Biochemist: The target is a PH domain-containing protein from Rhodococcus wratislaviensis: MLTCNSSDDHKDWVDLVLNTTGIREIYGAQRPSLSGADLHEIRLDRHATSALIRCDLADYPANPPRKYSQRGCNTVQIVLALSEISSLSITGWASTMSVDLAIEPGPDGFTLTCRAVPQLDITARWITLTKISAHRNALRGTG

The starting nanobody, numbered sequentially, is: EVQLVESGGGVVQPGGSLRLSCVASRIISLGVFVAWYRQTPGNQRDWLATISNTGVAYYADSVKGRFTVSRDNAKNTVYLQMNSLRPEDTALYYCRDFLNNYWGQGTLVTVSS

Structure prediction before any mutation:
């Protein structure tokens, strides 16, 4: 759980990825964390050297869009696309994966990391937020 | 292709300051993320800082507190202000547009007494 507690509290993932207007509008001044995320899928595509990371965010917006409230949603899901990957390491896998994801800039672009199970270390030249959706997770209480 | 041009390098004494500039030539705008690097002969390039198109900056630990990156989108330019320079900062400095993977040719900084 170090994304919110990185060595530089002024940096968060929303400032490090492309296409964030939608998530910023949904969350307003609230900055959704990648700590405690529920990781559902890692999809690798050797063409374009890309990966998709699909996860549910731990934080739900305080003032959700009306369409989310009308559908009874309590969970926001995102898809991050990591493009032009230069380094990839994935170790460990489980049927339930609550993870603390961090994104940091570096010499070859941006590195997405997770220090738990799975351990992830993926460096991409850029990262894009390609999808934002909401649903109801029956395992969560009403938010 | 976009050409990035660095300038502002030179010779400075330890403790001195320099301001480097990185400008995109022609009609192409700098991308969302622009970074500064430096390199000495025989070594890999060291990442120094990255700045977004909204002005949010990130720094390597080695230069945090001494270097400041800034951006003027109207001038299509990114700057690197280097303060409290040390002899180990001697290097070829260049910028990179992450999205398009464009690099500049570099500007030489020499810190010596």
């Amino acid at each position: 759980m170090l994304t919110c507690n990185s060595s530089d509290d002024h940096k968060d993932w929303v400032d490090l990825v492309l296409n964030t207007t939608g998530i910023r509008e949904i969350y307003g001044a609230q900055r959704p964390s990648l700590s405690g995320a529920d990781l559902h899928e890692i999809r690798l595509d050797r063409h374009a050297t890309s990966a998709l990371i699909r996860c549910d965010l731990a934080d739900y917006p305080a003032n959700p869009p009306r369409k989310y409230s009308q559908r009874g949603c309590n969970t926001v899901q995102i898809v991050l696309a990591l493009s032009e990957i230069s380094s990839l390491s994935i170790t460990g896998w489980a049927s339930t994966m609550s993870v603390d994801l961090a994104i940091e800039p570096g010499p070859d672009g941006f590195t997405l990391t997770c220090r738990a199970v799975p351990q992830l270390d993926i460096t991409a030249r850029w990262i894009t937020l390609t999808k934002i959706s909401a649903h109801r997770n029956a395992l969560r209480g009403t938010g | 292709e976009v050409q990035l041009v660095e300038s502002g390098g030179g010779v400075v004494q330890p403790g001195g300051s320099l301001r480097l500039s990185c400008v995109a030539s022609r009609i192409i705008s700098l991308g969302v993320f622009v970074a500064w690097y430096r390199q000495t002969p025989g070594n890999q390039r060291d990442w120094l800082a990255t700045i977004s198109n909204t002005g949010v900056a990130y720094y390597a630990d080695s230069v945090k507190g001494r270097f400041t990156v800034s951006r003027d989108n109207a001038k299509n330019t990114v700057y690197l202000q280097m303060n409290s320079l040390r002899p180990e900062d001697t290097a070829l400095y260049y910028c990179r547009d992450f999205l398009n993977n464009y690099w500049g040719q570099g500007t030489l900084v020499t810190v010596s007494s």

Structural biologist: Every structure and binding change here comes from a model's prediction rather than from measurement.

Biochemist: What happens with alanine in place of the binder's Tyr58, in CDR2?

Structural biologist: The candidate is predicted to bind more weakly. Tyrosine rests against the target's Leu16 and Pro105, and with alanine the model finds no reliable pose. A methyl group probably cannot cover that nonpolar surface.

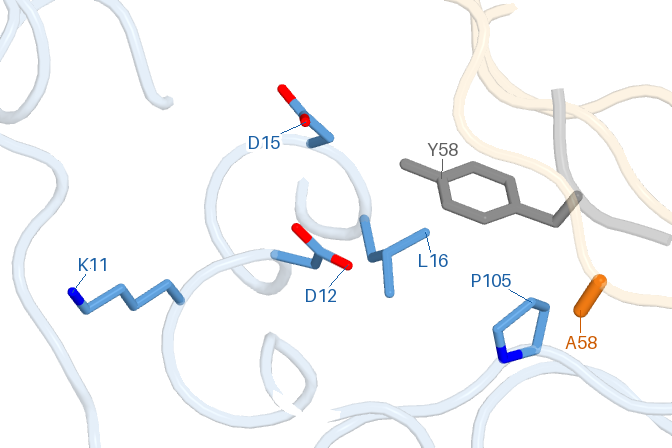
Alanine in place of Tyr58 near target Leu16 and Pro105, with the old side chain gray, the new orange and target residues blue. The close-ups each come from a single predicted structure, whose polar contacts are dashed; some don't hold up in repeat predictions, and the text doesn't count them.

Biochemist: And arginine in place of Phe33 in CDR1, with aspartate in place of Phe98 in CDR3?

Structural biologist: Together they are predicted to impair binding. Both rings touch the target's Phe110, and the charged pair leaves the pose uncertain. Charges plausibly suit this greasy patch poorly, though neither substitution can be singled out.

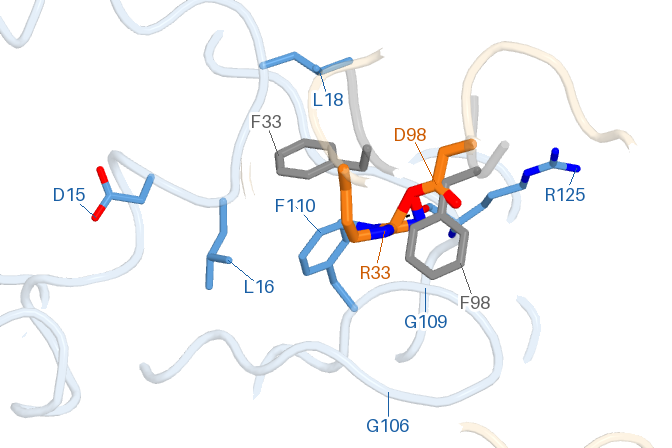
Arginine at 33 and aspartate at 98, near target Leu16, Phe110 and Arg125.

Biochemist: What about leucine in place of Val56 in CDR2, plus glutamine in place of Asn101 in CDR3?

Structural biologist: That is computed to be unfavorable. The original residues meet the target's Asp15 and Arg125, respectively. Both replacements are longer, but without a dependable pose the cause stays open.

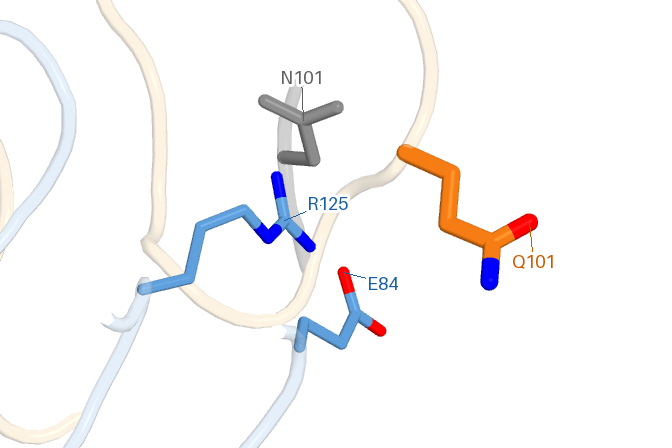
Glutamine in place of Asn101, near target Glu84 and Arg125.

Biochemist: Suppose we take isoleucine in place of Val56 and tryptophan in place of Tyr58.

Structural biologist: This candidate is predicted to bind more tightly and becomes the incumbent. Isoleucine contacts the target's Lys11 instead of Asp15, while tryptophan keeps Leu16 and Pro105 and also reaches Lys11. The extra nonpolar surface may help, but the two share the credit.

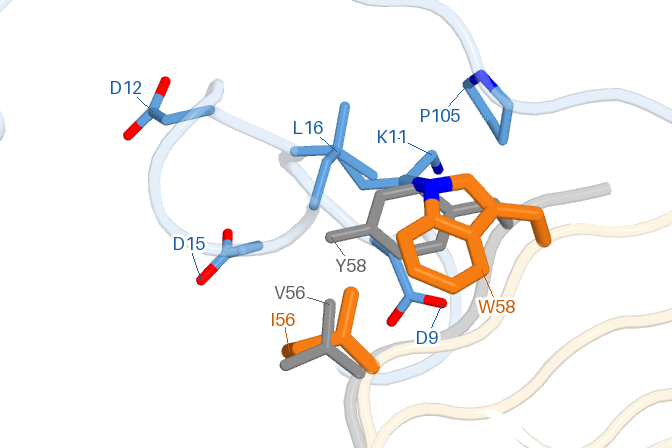
Isoleucine at 56 and tryptophan at 58, near target Lys11, Asp15, Leu16 and Pro105.

Biochemist: How does glutamate in place of Thr54, in CDR2, fare?

Structural biologist: It is predicted to be tolerated, with no real gain, so the incumbent stays. Threonine has no stable contact. Glutamate forms a salt bridge with the target's Arg24 but approaches its negative Asp15, and the effects may cancel.

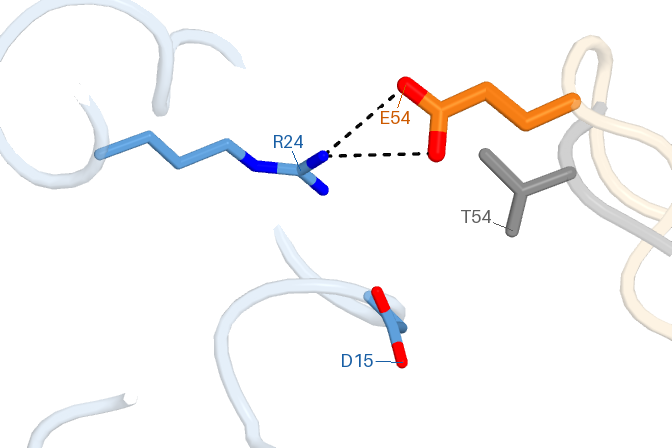
Glutamate in place of Thr54, near target Asp15 and Arg24.

Biochemist: And serine in place of the binder's Ala57?

Structural biologist: Predicted binding hardly moves, and alanine remains. It grazes the target's Asp9 and Lys11, whereas serine brushes only Asp9. The binder's Trp58 gains contact with target Phe110, without evident benefit.

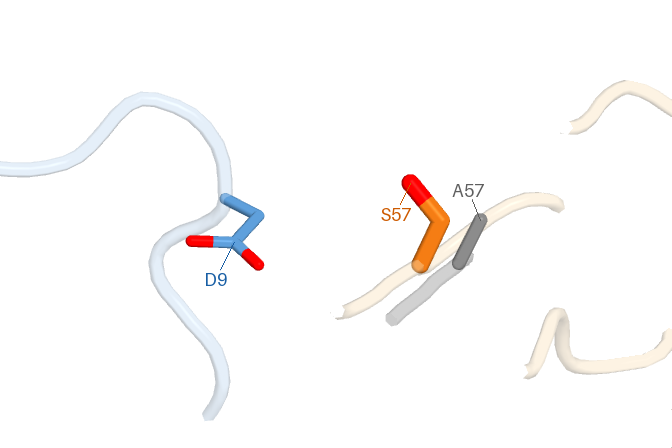
Serine in place of Ala57, near target Asp9.

Biochemist: What does leucine in place of the binder's Phe98 do?

Structural biologist: It is predicted to improve binding greatly, giving a new incumbent. Leucine gives up the target's Gly109 but retains Phe110 and the backbone hydrogen bond to Arg125. A smaller hydrophobic side chain may fit better, though the contacts alone don't explain the gain.

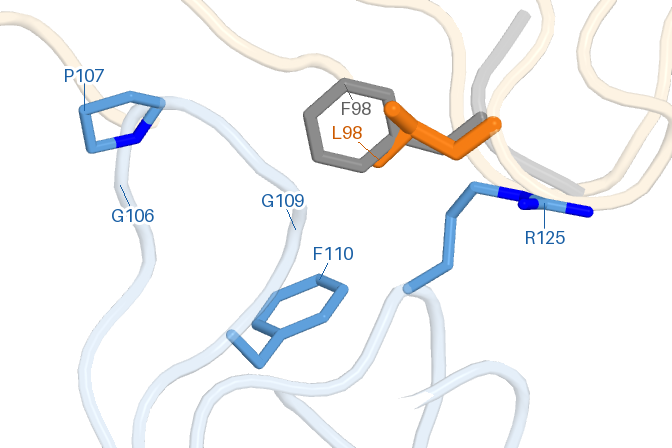
Leucine in place of Phe98, near target Gly109, Phe110 and Arg125.

Biochemist: How about valine in place of the binder's Ala57?

Structural biologist: The substitution is predicted to be harmless but no help, and is not kept. Neither residue holds a lasting target contact. A salt bridge in the incumbent, from binder Arg96 to target Asp108, disappears at little apparent cost.

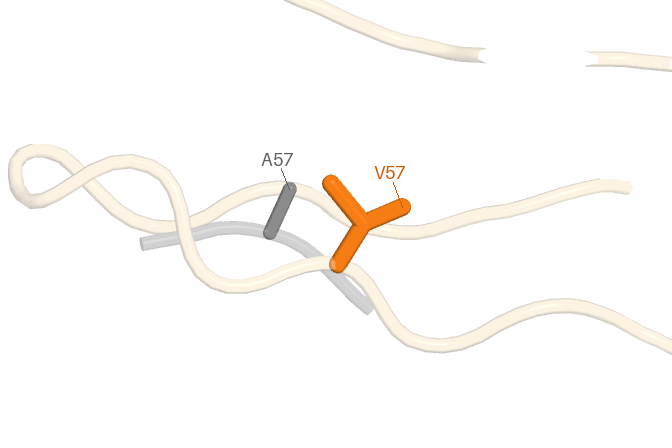
Valine in place of Ala57, with no target residue close enough to draw.

Biochemist: And glutamine in place of the binder's Asn101, by itself?

Structural biologist: That is predicted to be very damaging. Asparagine lies against the target's Arg125, while the longer glutamine hydrogen-bonds to Glu84 instead, and the binder's Arg96 loses its bridge. The new bond seemingly cannot replace the fit against Arg125.

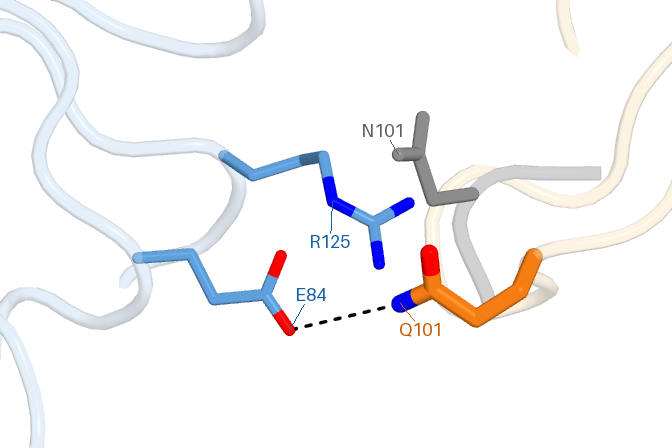
Glutamine in place of Asn101, near target Glu84 and Arg125.

Biochemist: What of serine in place of Val32 in CDR1, with glutamine in place of Trp58?

Structural biologist: The candidate is predicted to bind far more weakly. Valine touches the target's Leu18, and tryptophan spans Asp15, Leu16 and Pro105. No convincing pose survives, perhaps because two nonpolar contacts turn polar at once.

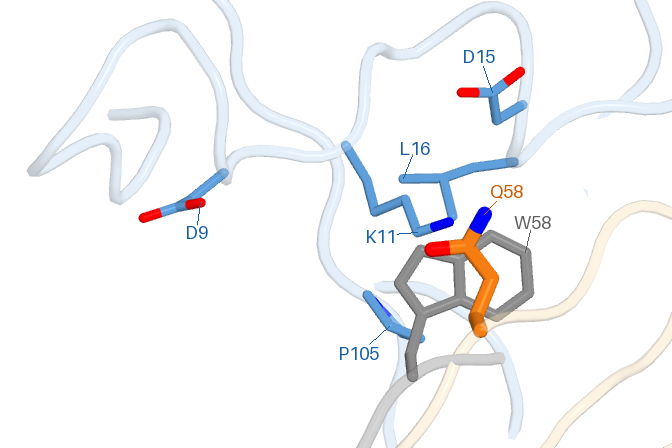
Glutamine in place of Trp58, near target Asp15, Leu16 and Pro105.

Biochemist: Take glutamate in place of Leu99, in CDR3.

Structural biologist: It is predicted to be harmful. Like leucine, glutamate contacts the target's Leu18 and Trp126, but putting a carboxylate against those hydrophobic residues probably costs favorable contact with water. The binder's Arg96 bridge also goes.

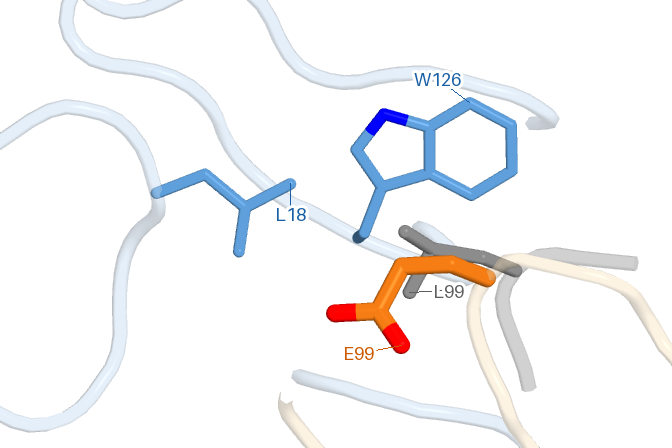
Glutamate in place of Leu99, near target Leu18 and Trp126.

Biochemist: And aspartate in place of that leucine?

Structural biologist: Aspartate is computed to be strongly unfavorable, and the model cannot place the binder with confidence. It carries the same charge as glutamate, presumably with even less hydrocarbon to offer the target's Leu18 and Trp126.

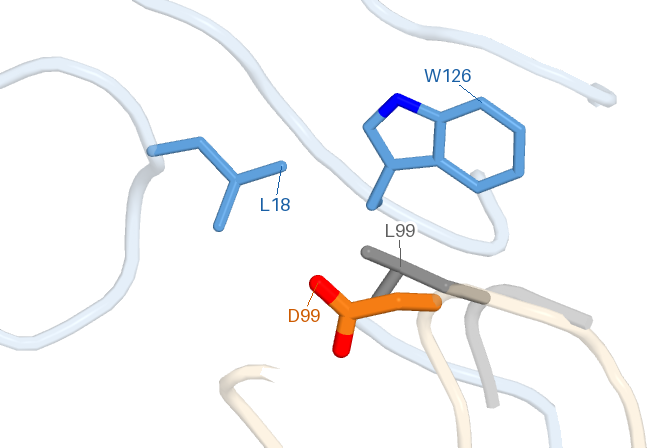
Aspartate in place of Leu99, near target Leu18 and Trp126.

Biochemist: What if the binder has tyrosine in place of both Trp58 and Leu98?

Structural biologist: The pair is predicted to impair binding severely, with no trustworthy pose. It shrinks the ring over the target's Leu16 and Pro105 and returns an aromatic beside Phe110. Either could be responsible.

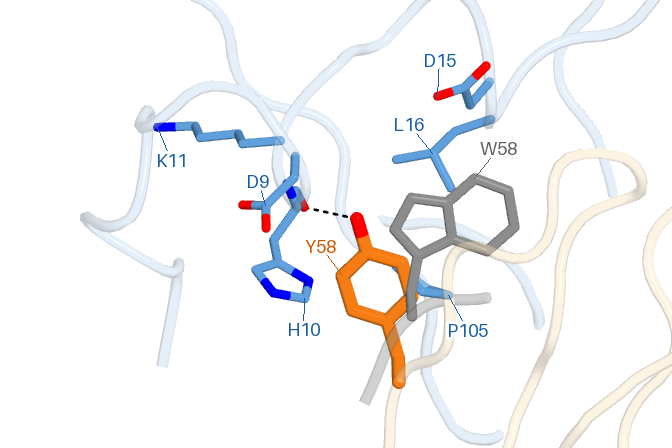
Tyrosine in place of Trp58, near target Asp15, Leu16 and Pro105.

Biochemist: How does leucine in place of the binder's Phe33 do?

Structural biologist: A large loss of binding is predicted. Phenylalanine spans the target's Leu16, Leu18 and Phe110, whereas leucine yields no settled pose. Hydrophobicity alone seems insufficient, and the broad ring may be needed to reach all three.

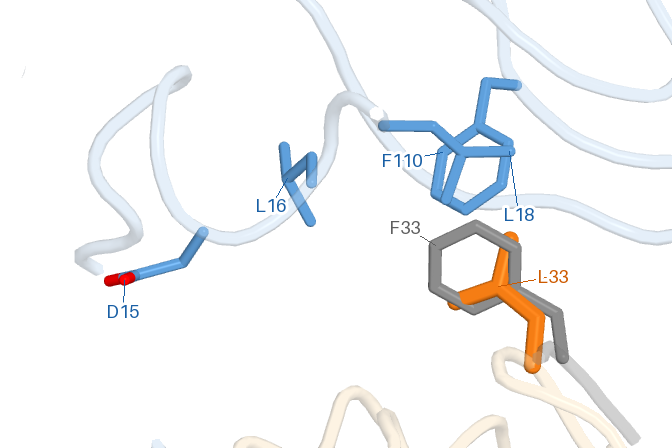
Leucine in place of Phe33, near target Leu16, Leu18 and Phe110.

Biochemist: And phenylalanine in place of the binder's Trp58, with tyrosine in place of Leu98?

Structural biologist: This is predicted to be highly damaging, and the pose is doubtful. The incumbent's contacts with target Leu16, Pro105 and Phe110 are again disturbed. Tyrosine at 98 is a suspect, but both candidates carrying it also lose the tryptophan.

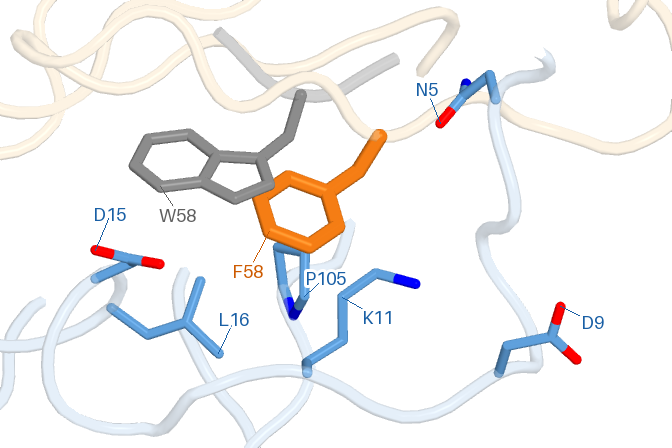
Phenylalanine in place of Trp58, near target Asp15, Leu16 and Pro105.

Biochemist: What about tyrosine in place of the binder's Val32?

Structural biologist: It is predicted to be advantageous and joins the incumbent. Both residues touch the target's Leu18, which the ring may cover more fully. The gain comes despite losing the binder's Arg96 bridge.

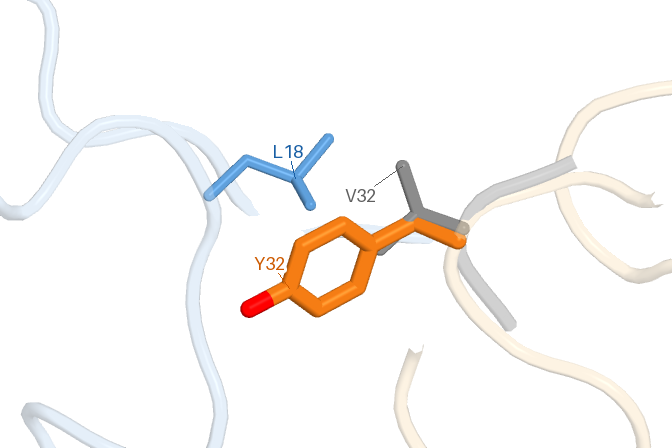
Tyrosine in place of Val32, near target Leu18.

Biochemist: Which design is best overall?

Structural biologist: That last candidate, carrying Tyr32, Ile56, Trp58 and Leu98. It is predicted to bind far more tightly than the start, with a confidently modelled interface: EVQLVESGGGVVQPGGSLRLSCVASRIISLGYFVAWYRQTPGNQRDWLATISNTGIAWYADSVKGRFTVSRDNAKNTVYLQMNSLRPEDTALYYCRDLLNNYWGQGTLVTVSS

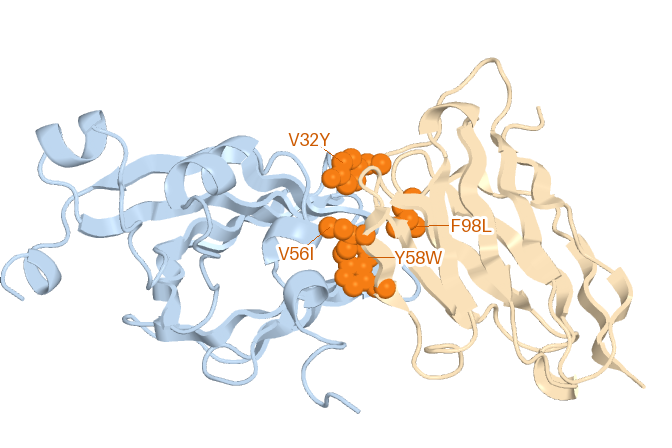
The final complex, with the target pale blue, the binder pale orange and side chains differing from the start as orange spheres.

Biochemist: So what does this target want from a binder?

Structural biologist: The predictions favor well-fitted hydrophobic side chains. The binder's Phe33 covers target Leu16, Leu18 and Phe110, with Tyr32 also on Leu18. In CDR3, leucine suits 98, against target Phe110, and 99, against Trp126, while the short Asn101 meets Arg125.

In CDR2, Ile56 and Trp58 are favored as a pair against the target's helical His10 and Asp15. The tryptophan also covers Leu16 and Pro105 and hydrogen-bonds to the His10 backbone. The binder's framework Tyr37 and Trp47 hold target Pro107, though neither is varied.

The predictions argue against acids at binder position 99, glutamine at 101, leucine at 33 and alanine at 58. The substitutions tried at 54 and 57 change little, and the Arg96 salt bridge appears dispensable.